Mutating a minibinder against ribosomal protein bS6

The target was small ribosomal subunit protein bS6 from Ignavibacteria.

Target sequence: MRRNNYESGVIINATLDDTQIDTIVAKFKELIASNGGDLKNTDLWGRKRLAYIIQKQKVGYYVFFRFEAPSEFILKLERMYKLDENILRFLTLKLDKYALGELEKQTANQALKAEPILETVIAETPEIPETPAAANGDVKEDDK

Starting binder: SSELLKQMRAMFEIQSEPPGIKFSEKHRKRLKEYMDKAFDGEISFEEFLKIYKEIKEEAKKENQ

Every structure and every effect on binding below came from a computer model's assessment of the interface, and none was measured.

The starting binder served as the reference for the first step, Q15K. Its Gln15, in helix 1, lay against target Ile11 and Arg89 and hydrogen-bonded to Tyr52 and the Ala51 backbone. Predicted affinity fell sharply. The variant could not be placed reliably, perhaps in part because lysine brought a positive charge next to Arg89.

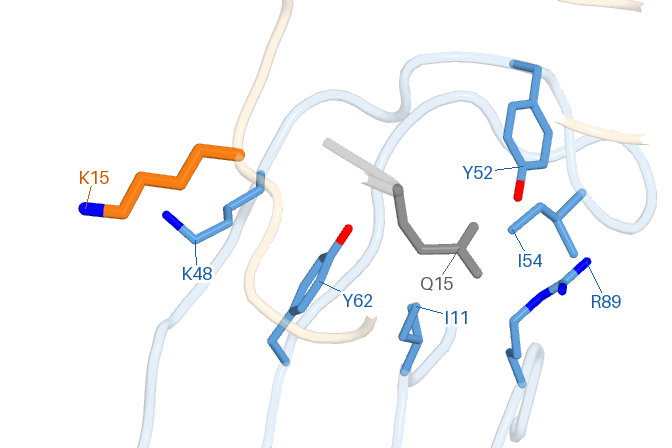
Q15K overlaid on the reference pose, with the old side chain gray, the new one orange and target residues, including Tyr52 and Arg89, blue. Dashes in these pictures mark polar contacts in a single prediction; a bond that most other predictions lack is treated as absent in the text.

L49N changed a helix 3 leucine that rested on target Val121. The variant scored far below the reference. Its binding position was uncertain, but a polar amide was probably a poor partner for valine.

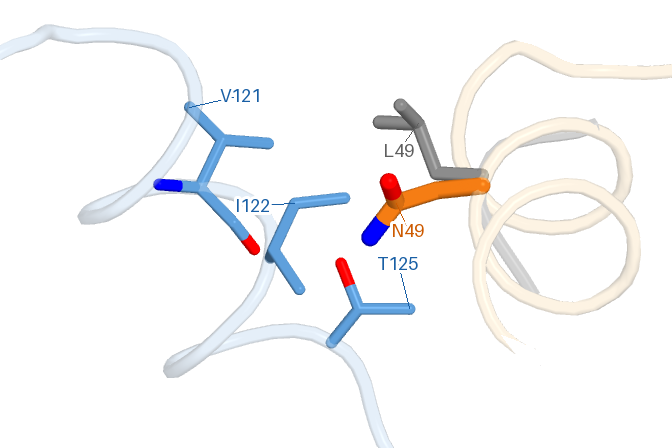
L49N overlaid on the reference pose, near target Val121, Ile122 and Thr125.

The next step paired L49Q, at that same leucine, with E13V. Binder Glu13 had touched target Leu118 and hydrogen-bonded to its backbone. Predicted binding was greatly reduced, and no dependable complex emerged. A second polar replacement for Leu49 could explain this, though the mutations were not separated.

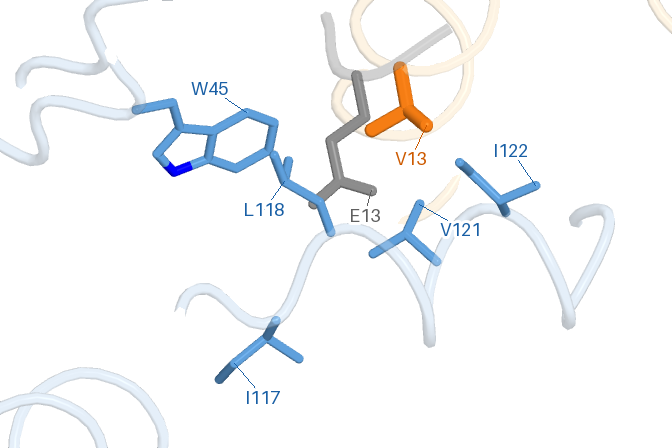
E13V with target Trp45, Ile117 and Leu118.

K53N replaced a helix 3 lysine that leaned on target Ile122 and hydrogen-bonded to the backbones of Ile122 and Thr125. The predicted effect was negative. Asparagine reached only Thr125, the binder shifted, and its Lys50 left target Thr125 and Pro126. Lysine's length seemed to matter.

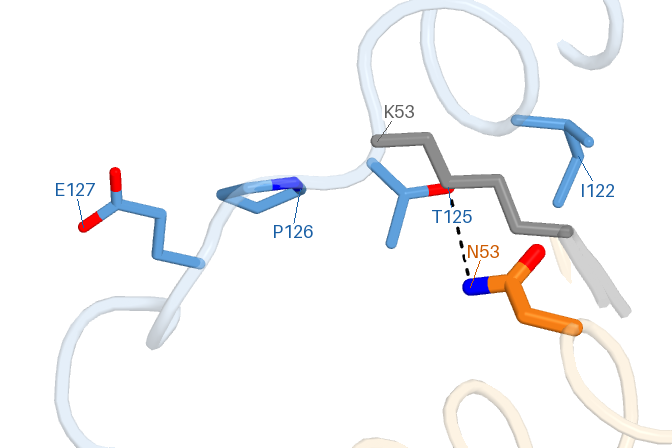
K53N with target Ile122, Thr125 and Pro126.

A10E and M35D came together. Binder Ala10 had sat against target Leu118 and Val121, and binder Met35, in helix 2, against target Tyr52. Predicted affinity fell. In a shifted pose, Asp35 gained a hydrogen bond to Tyr52 and a salt bridge to target Arg89, while Glu10 had no lasting partner. The new bonds may not have repaid the cost of putting charges at nonpolar contacts.

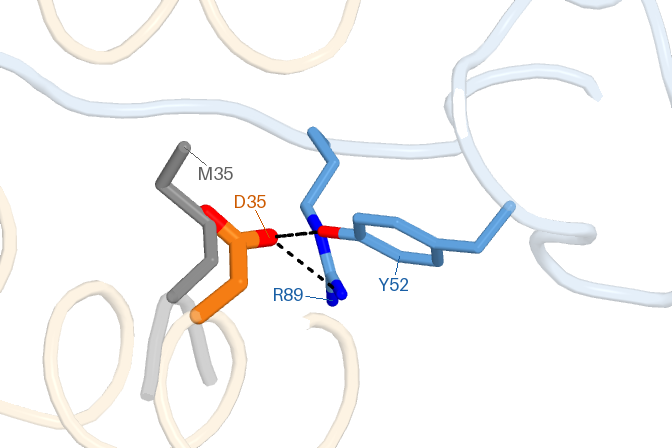
M35D with target Tyr52 and Arg89.

E13K and Q15A altered the glutamate on target Leu118 and the glutamine bonded to target Tyr52. The pair scored below the reference. The binder moved, Lys13 only grazed target Trp45, and Ala15 kept just the backbone bond to target Ala51. Either loss of side-chain contact could have been responsible.

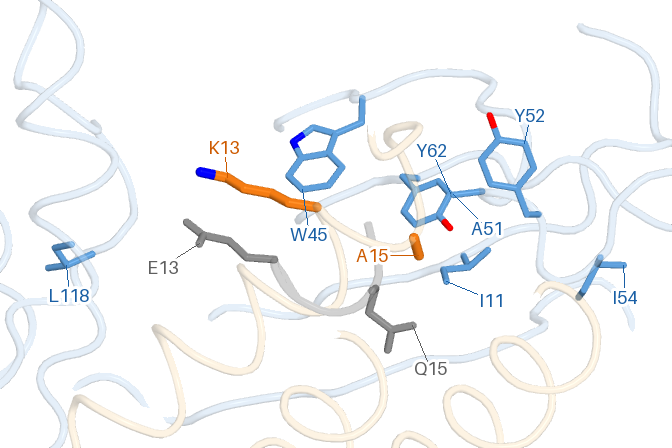
Q15A and E13K with target Trp45, Ala51, Tyr52 and Leu118.

E17M lay in the loop after helix 1, where Glu17 touched target Arg49 and shared a backbone hydrogen bond with it. Predicted binding was improved, and this variant became the reference. Met17 settled on target Ala51, while binder Phe12 gained contact with target Trp45 and binder Gln15 with target Tyr62. Other contacts were lost, so the benefit may have come from a local rearrangement.

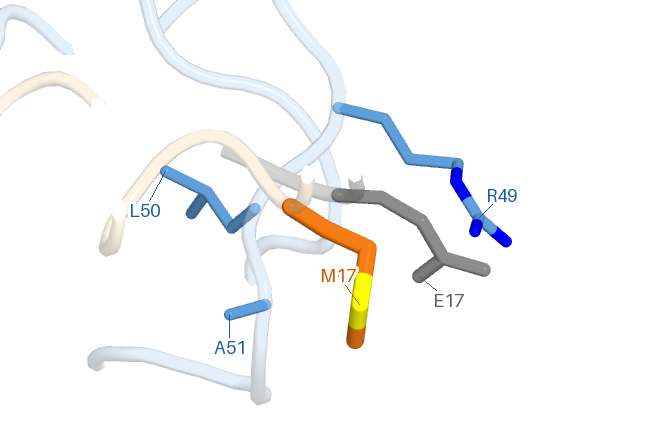
E17M with target Arg49, Leu50 and Ala51.

Q15V replaced a glutamine that now hydrogen-bonded to target Ala51, Tyr52, Tyr62 and Arg89 and touched Ile54. The predicted effect was strongly negative. Valine retained only the backbone bond to Ala51. Like lysine and alanine, it apparently could not stand in for an amide that both donates and accepts hydrogen bonds.

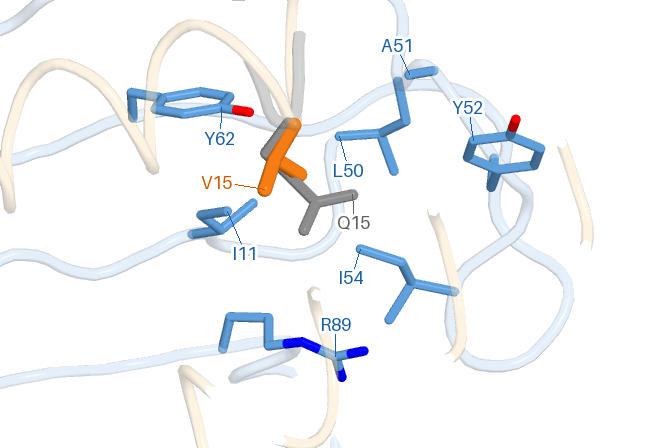
Q15V with target Ala51, Tyr52, Tyr62 and Arg89.

L5F and E13A both changed helix 1. Leu5 had touched target Glu7, Leu93, Leu95, Ala99 and Leu103, while Glu13 met target Trp45 and Leu118. Predicted affinity rose, and both mutations joined E17M in the reference. Phe5 lay against target Ala99, Glu102, Leu103 and Leu112, and Ala13 against Trp45, Ala114 and Leu118. Binder Arg9 also gained contacts with target Phe64 and the Leu112 backbone. A larger ring and a small uncharged residue plausibly suited these mostly nonpolar surfaces, but neither could be credited alone.

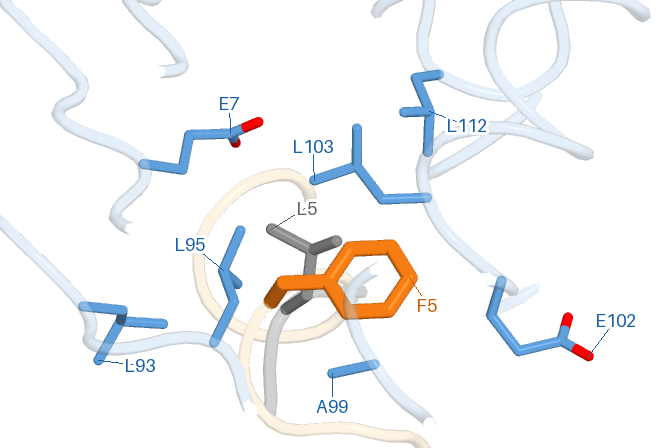
L5F with target Ala99, Glu102, Leu103 and Leu112.

M35Y put a ring in place of the methionine resting on target Tyr52. This design scored far below the reference. Tyr35 touched both Tyr52 and target Arg89, but helix 1 lost contacts with target Trp45, Leu93 and Leu118. The rigid bulk may have disturbed the fit elsewhere.

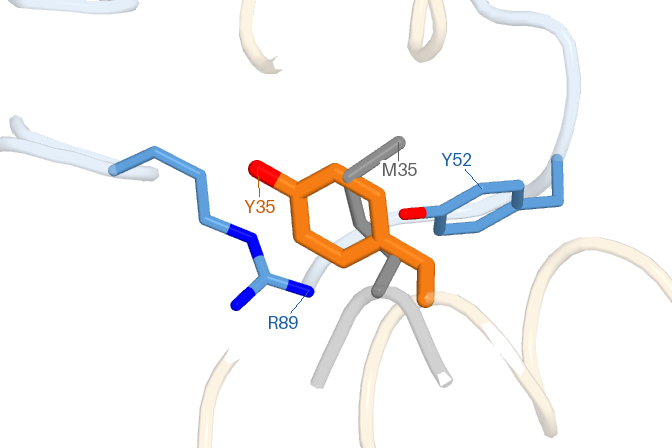
M35Y with target Tyr52 and Arg89.

M17G removed the loop side chain that lay on target Ala51. Predicted binding was essentially unchanged, and the reference kept Met17. Glycine merely brushed target Arg49, suggesting that the earlier gain owed more to removing glutamate than to adding methionine.

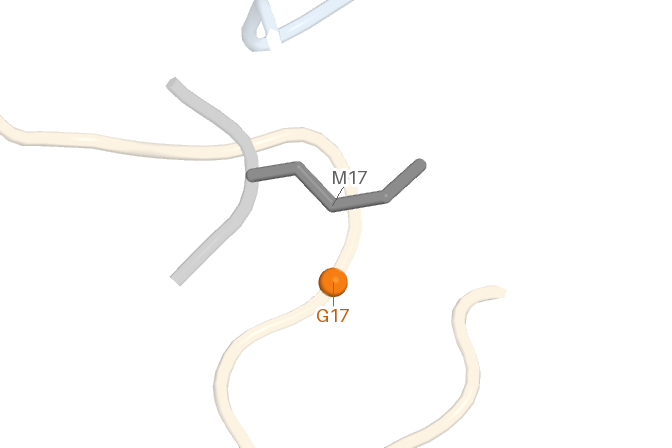
M17G with the reference overlaid on the new pose and no target residue near enough to draw.

F12L shrank a helix 1 residue surrounded by target Gly9, Val10, Ile11, Trp45, Tyr62, Phe64, Phe90 and Leu91. Predicted affinity fell steeply. The model found no convincing placement, probably because leucine, though hydrophobic, could not fill this broad site on the target's strands.

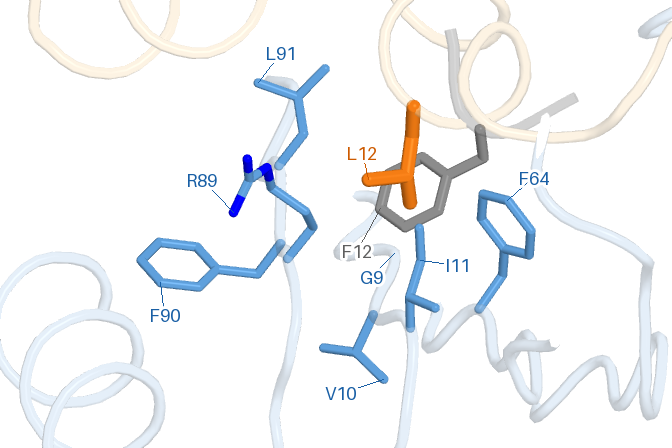
F12L with target Gly9, Ile11, Phe64 and Leu91.

R9Y was combined with E47N. Binder Arg9 had formed salt bridges with target Glu7 and Asp43 and touched Trp45, Phe64, Leu112 and Ile117, whereas binder Glu47 had no regular target partner. Predicted binding was much reduced. Tyr9 kept those nonpolar contacts and hydrogen-bonded to Glu7, and Asn47 stayed unengaged. The missing salt bridges were the likeliest cause.

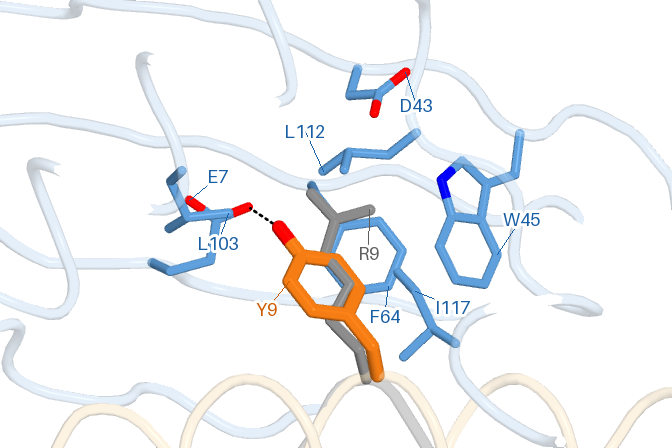
R9Y with target Glu7, Asp43, Trp45 and Phe64.

R9Q changed the same salt-bridging arginine, alongside E3Q at a binder residue that skimmed target Ala99. The predicted effect was large and negative. Gln9 made only a hydrogen bond to target Glu7, and Gln3 hardly reached target Thr125. This again pointed to arginine's charge and reach, without isolating them.

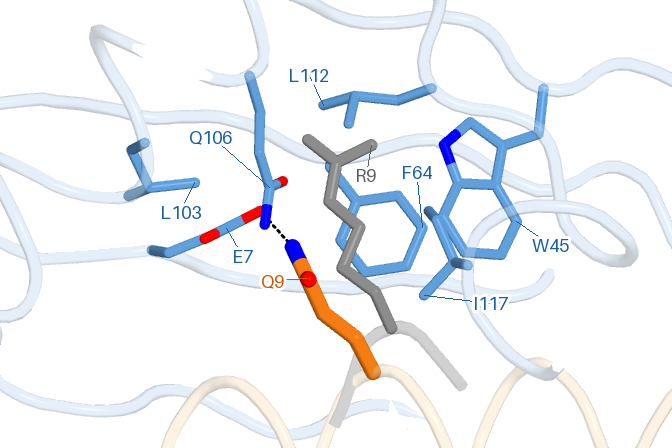
R9Q with target Glu7, Trp45, Phe64 and Leu112.

E3R and E47Q replaced the glutamate near target Ala99 and the one with no regular partner. The variant scored below the reference. Neither new residue held on to the target, although binder Ser2 lost its hydrogen bond to target Glu124 and binder Lys6 gained a salt bridge there. The contacts offered no clear explanation.

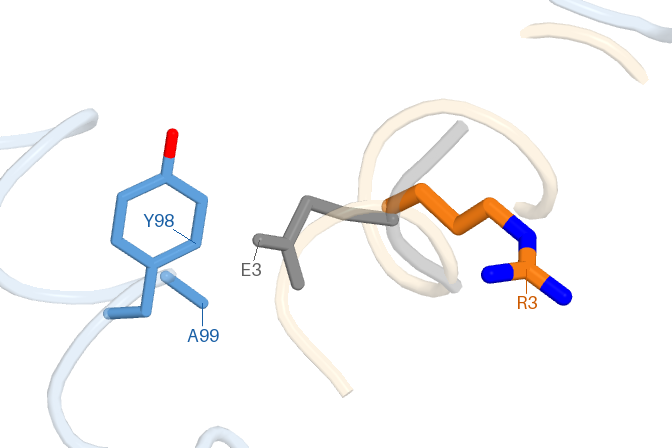
E3R with target Tyr98 and Ala99.

A13V and M35L exchanged the alanine against target Trp45, Ala114 and Leu118 and the methionine against target Tyr52. Predicted affinity fell a long way. The binder shifted, with Leu35 still on Tyr52 but Val13 touching only Trp45. Since the longer glutamate had fitted at position 13, valine's branching may have been the trouble, though Leu35 could also have contributed.

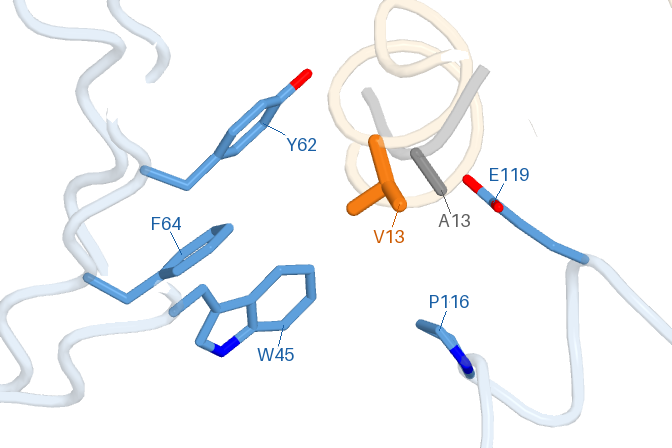
A13V with the reference overlaid on the new pose, near target Trp45, Tyr62 and Phe64.

S2L and R28L swapped two polar binder residues for leucine. Ser2 had touched target Val121 and hydrogen-bonded to Glu124, and Arg28, in helix 2, had bonded to the target's Ala51 backbone. Predicted binding was severely reduced. No trustworthy structure resulted, but leucine's inability to make side-chain hydrogen bonds may have mattered at either site.

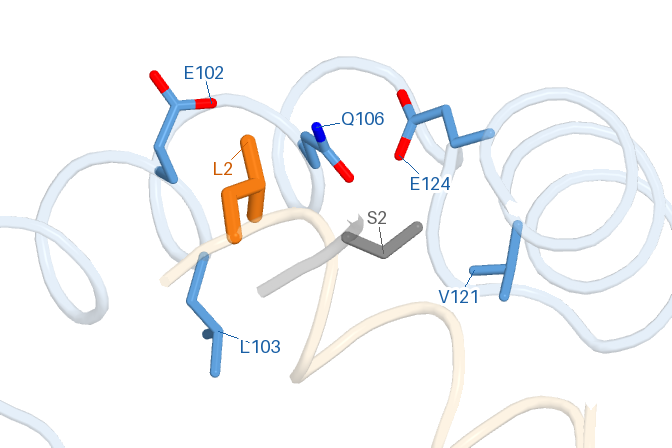
S2L overlaid on the reference pose, near target Leu103, Val121 and Glu124.

F45H changed a helix 3 ring nestled against target Leu91 and Leu93. It scored far below the reference. Histidine scarcely met Leu91, and binder Gln15 lost its bonds to target Tyr62 and Arg89. The smaller, more polar ring was probably a poor match for the leucines.

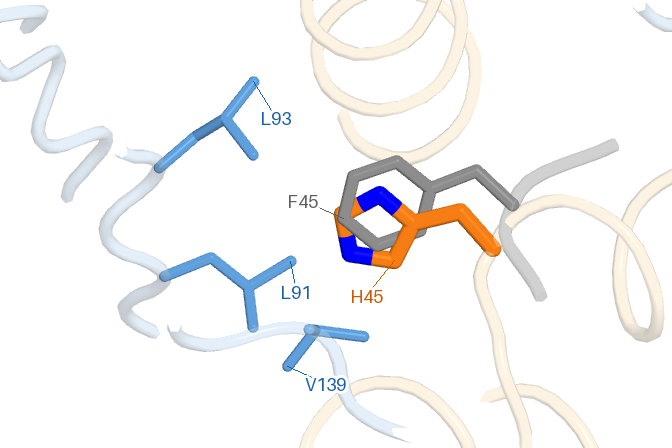
F45H with target Leu91 and Leu93.

The best design overall carried L5F, E13A and E17M. It scored far above the starting binder, and its interface was predicted with confidence.

Final binder: SSELFKQMRAMFAIQSMPPGIKFSEKHRKRLKEYMDKAFDGEISFEEFLKIYKEIKEEAKKENQ

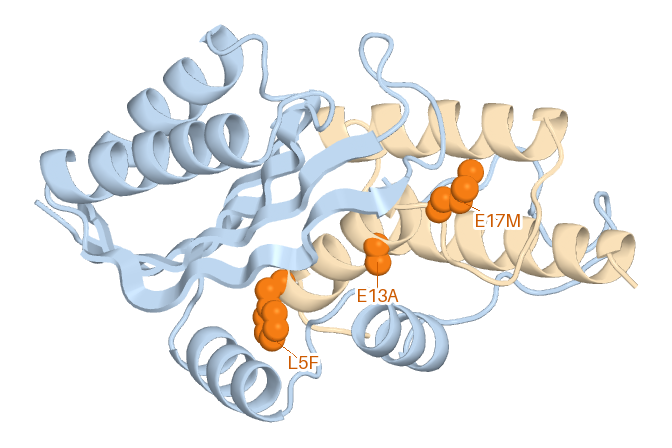
The final complex, with the target pale blue, the binder pale orange and the side chains from L5F, E13A and E17M as orange spheres.

Against this target, the predictions favored an interface built around binder helix 1. That meant an aromatic Phe12 on the target's strands, a Gln15 amide bonding to target Tyr52 and Arg89, and probably a positive Arg9 facing target Glu7 and Asp43. Hydrophobic support came from the other helices, with Phe45 on target Leu91 and Leu93, Leu49 on Val121 and a flexible Met35 on Tyr52. The binder's long Lys53 reached the target backbone.

The predictions also favored binder Phe5 and Ala13 as a pair, and accepted methionine or glycine where Glu17 had been. They argued against polar replacements at binder positions 45 and 49, tyrosine at 35, shorter side chains at 12 and 53, and giving up Gln15. Less certainly, because the mutations came in pairs, they disfavored acidic residues at 10 and 35, valine at 13, and leucine in place of Ser2 and Arg28.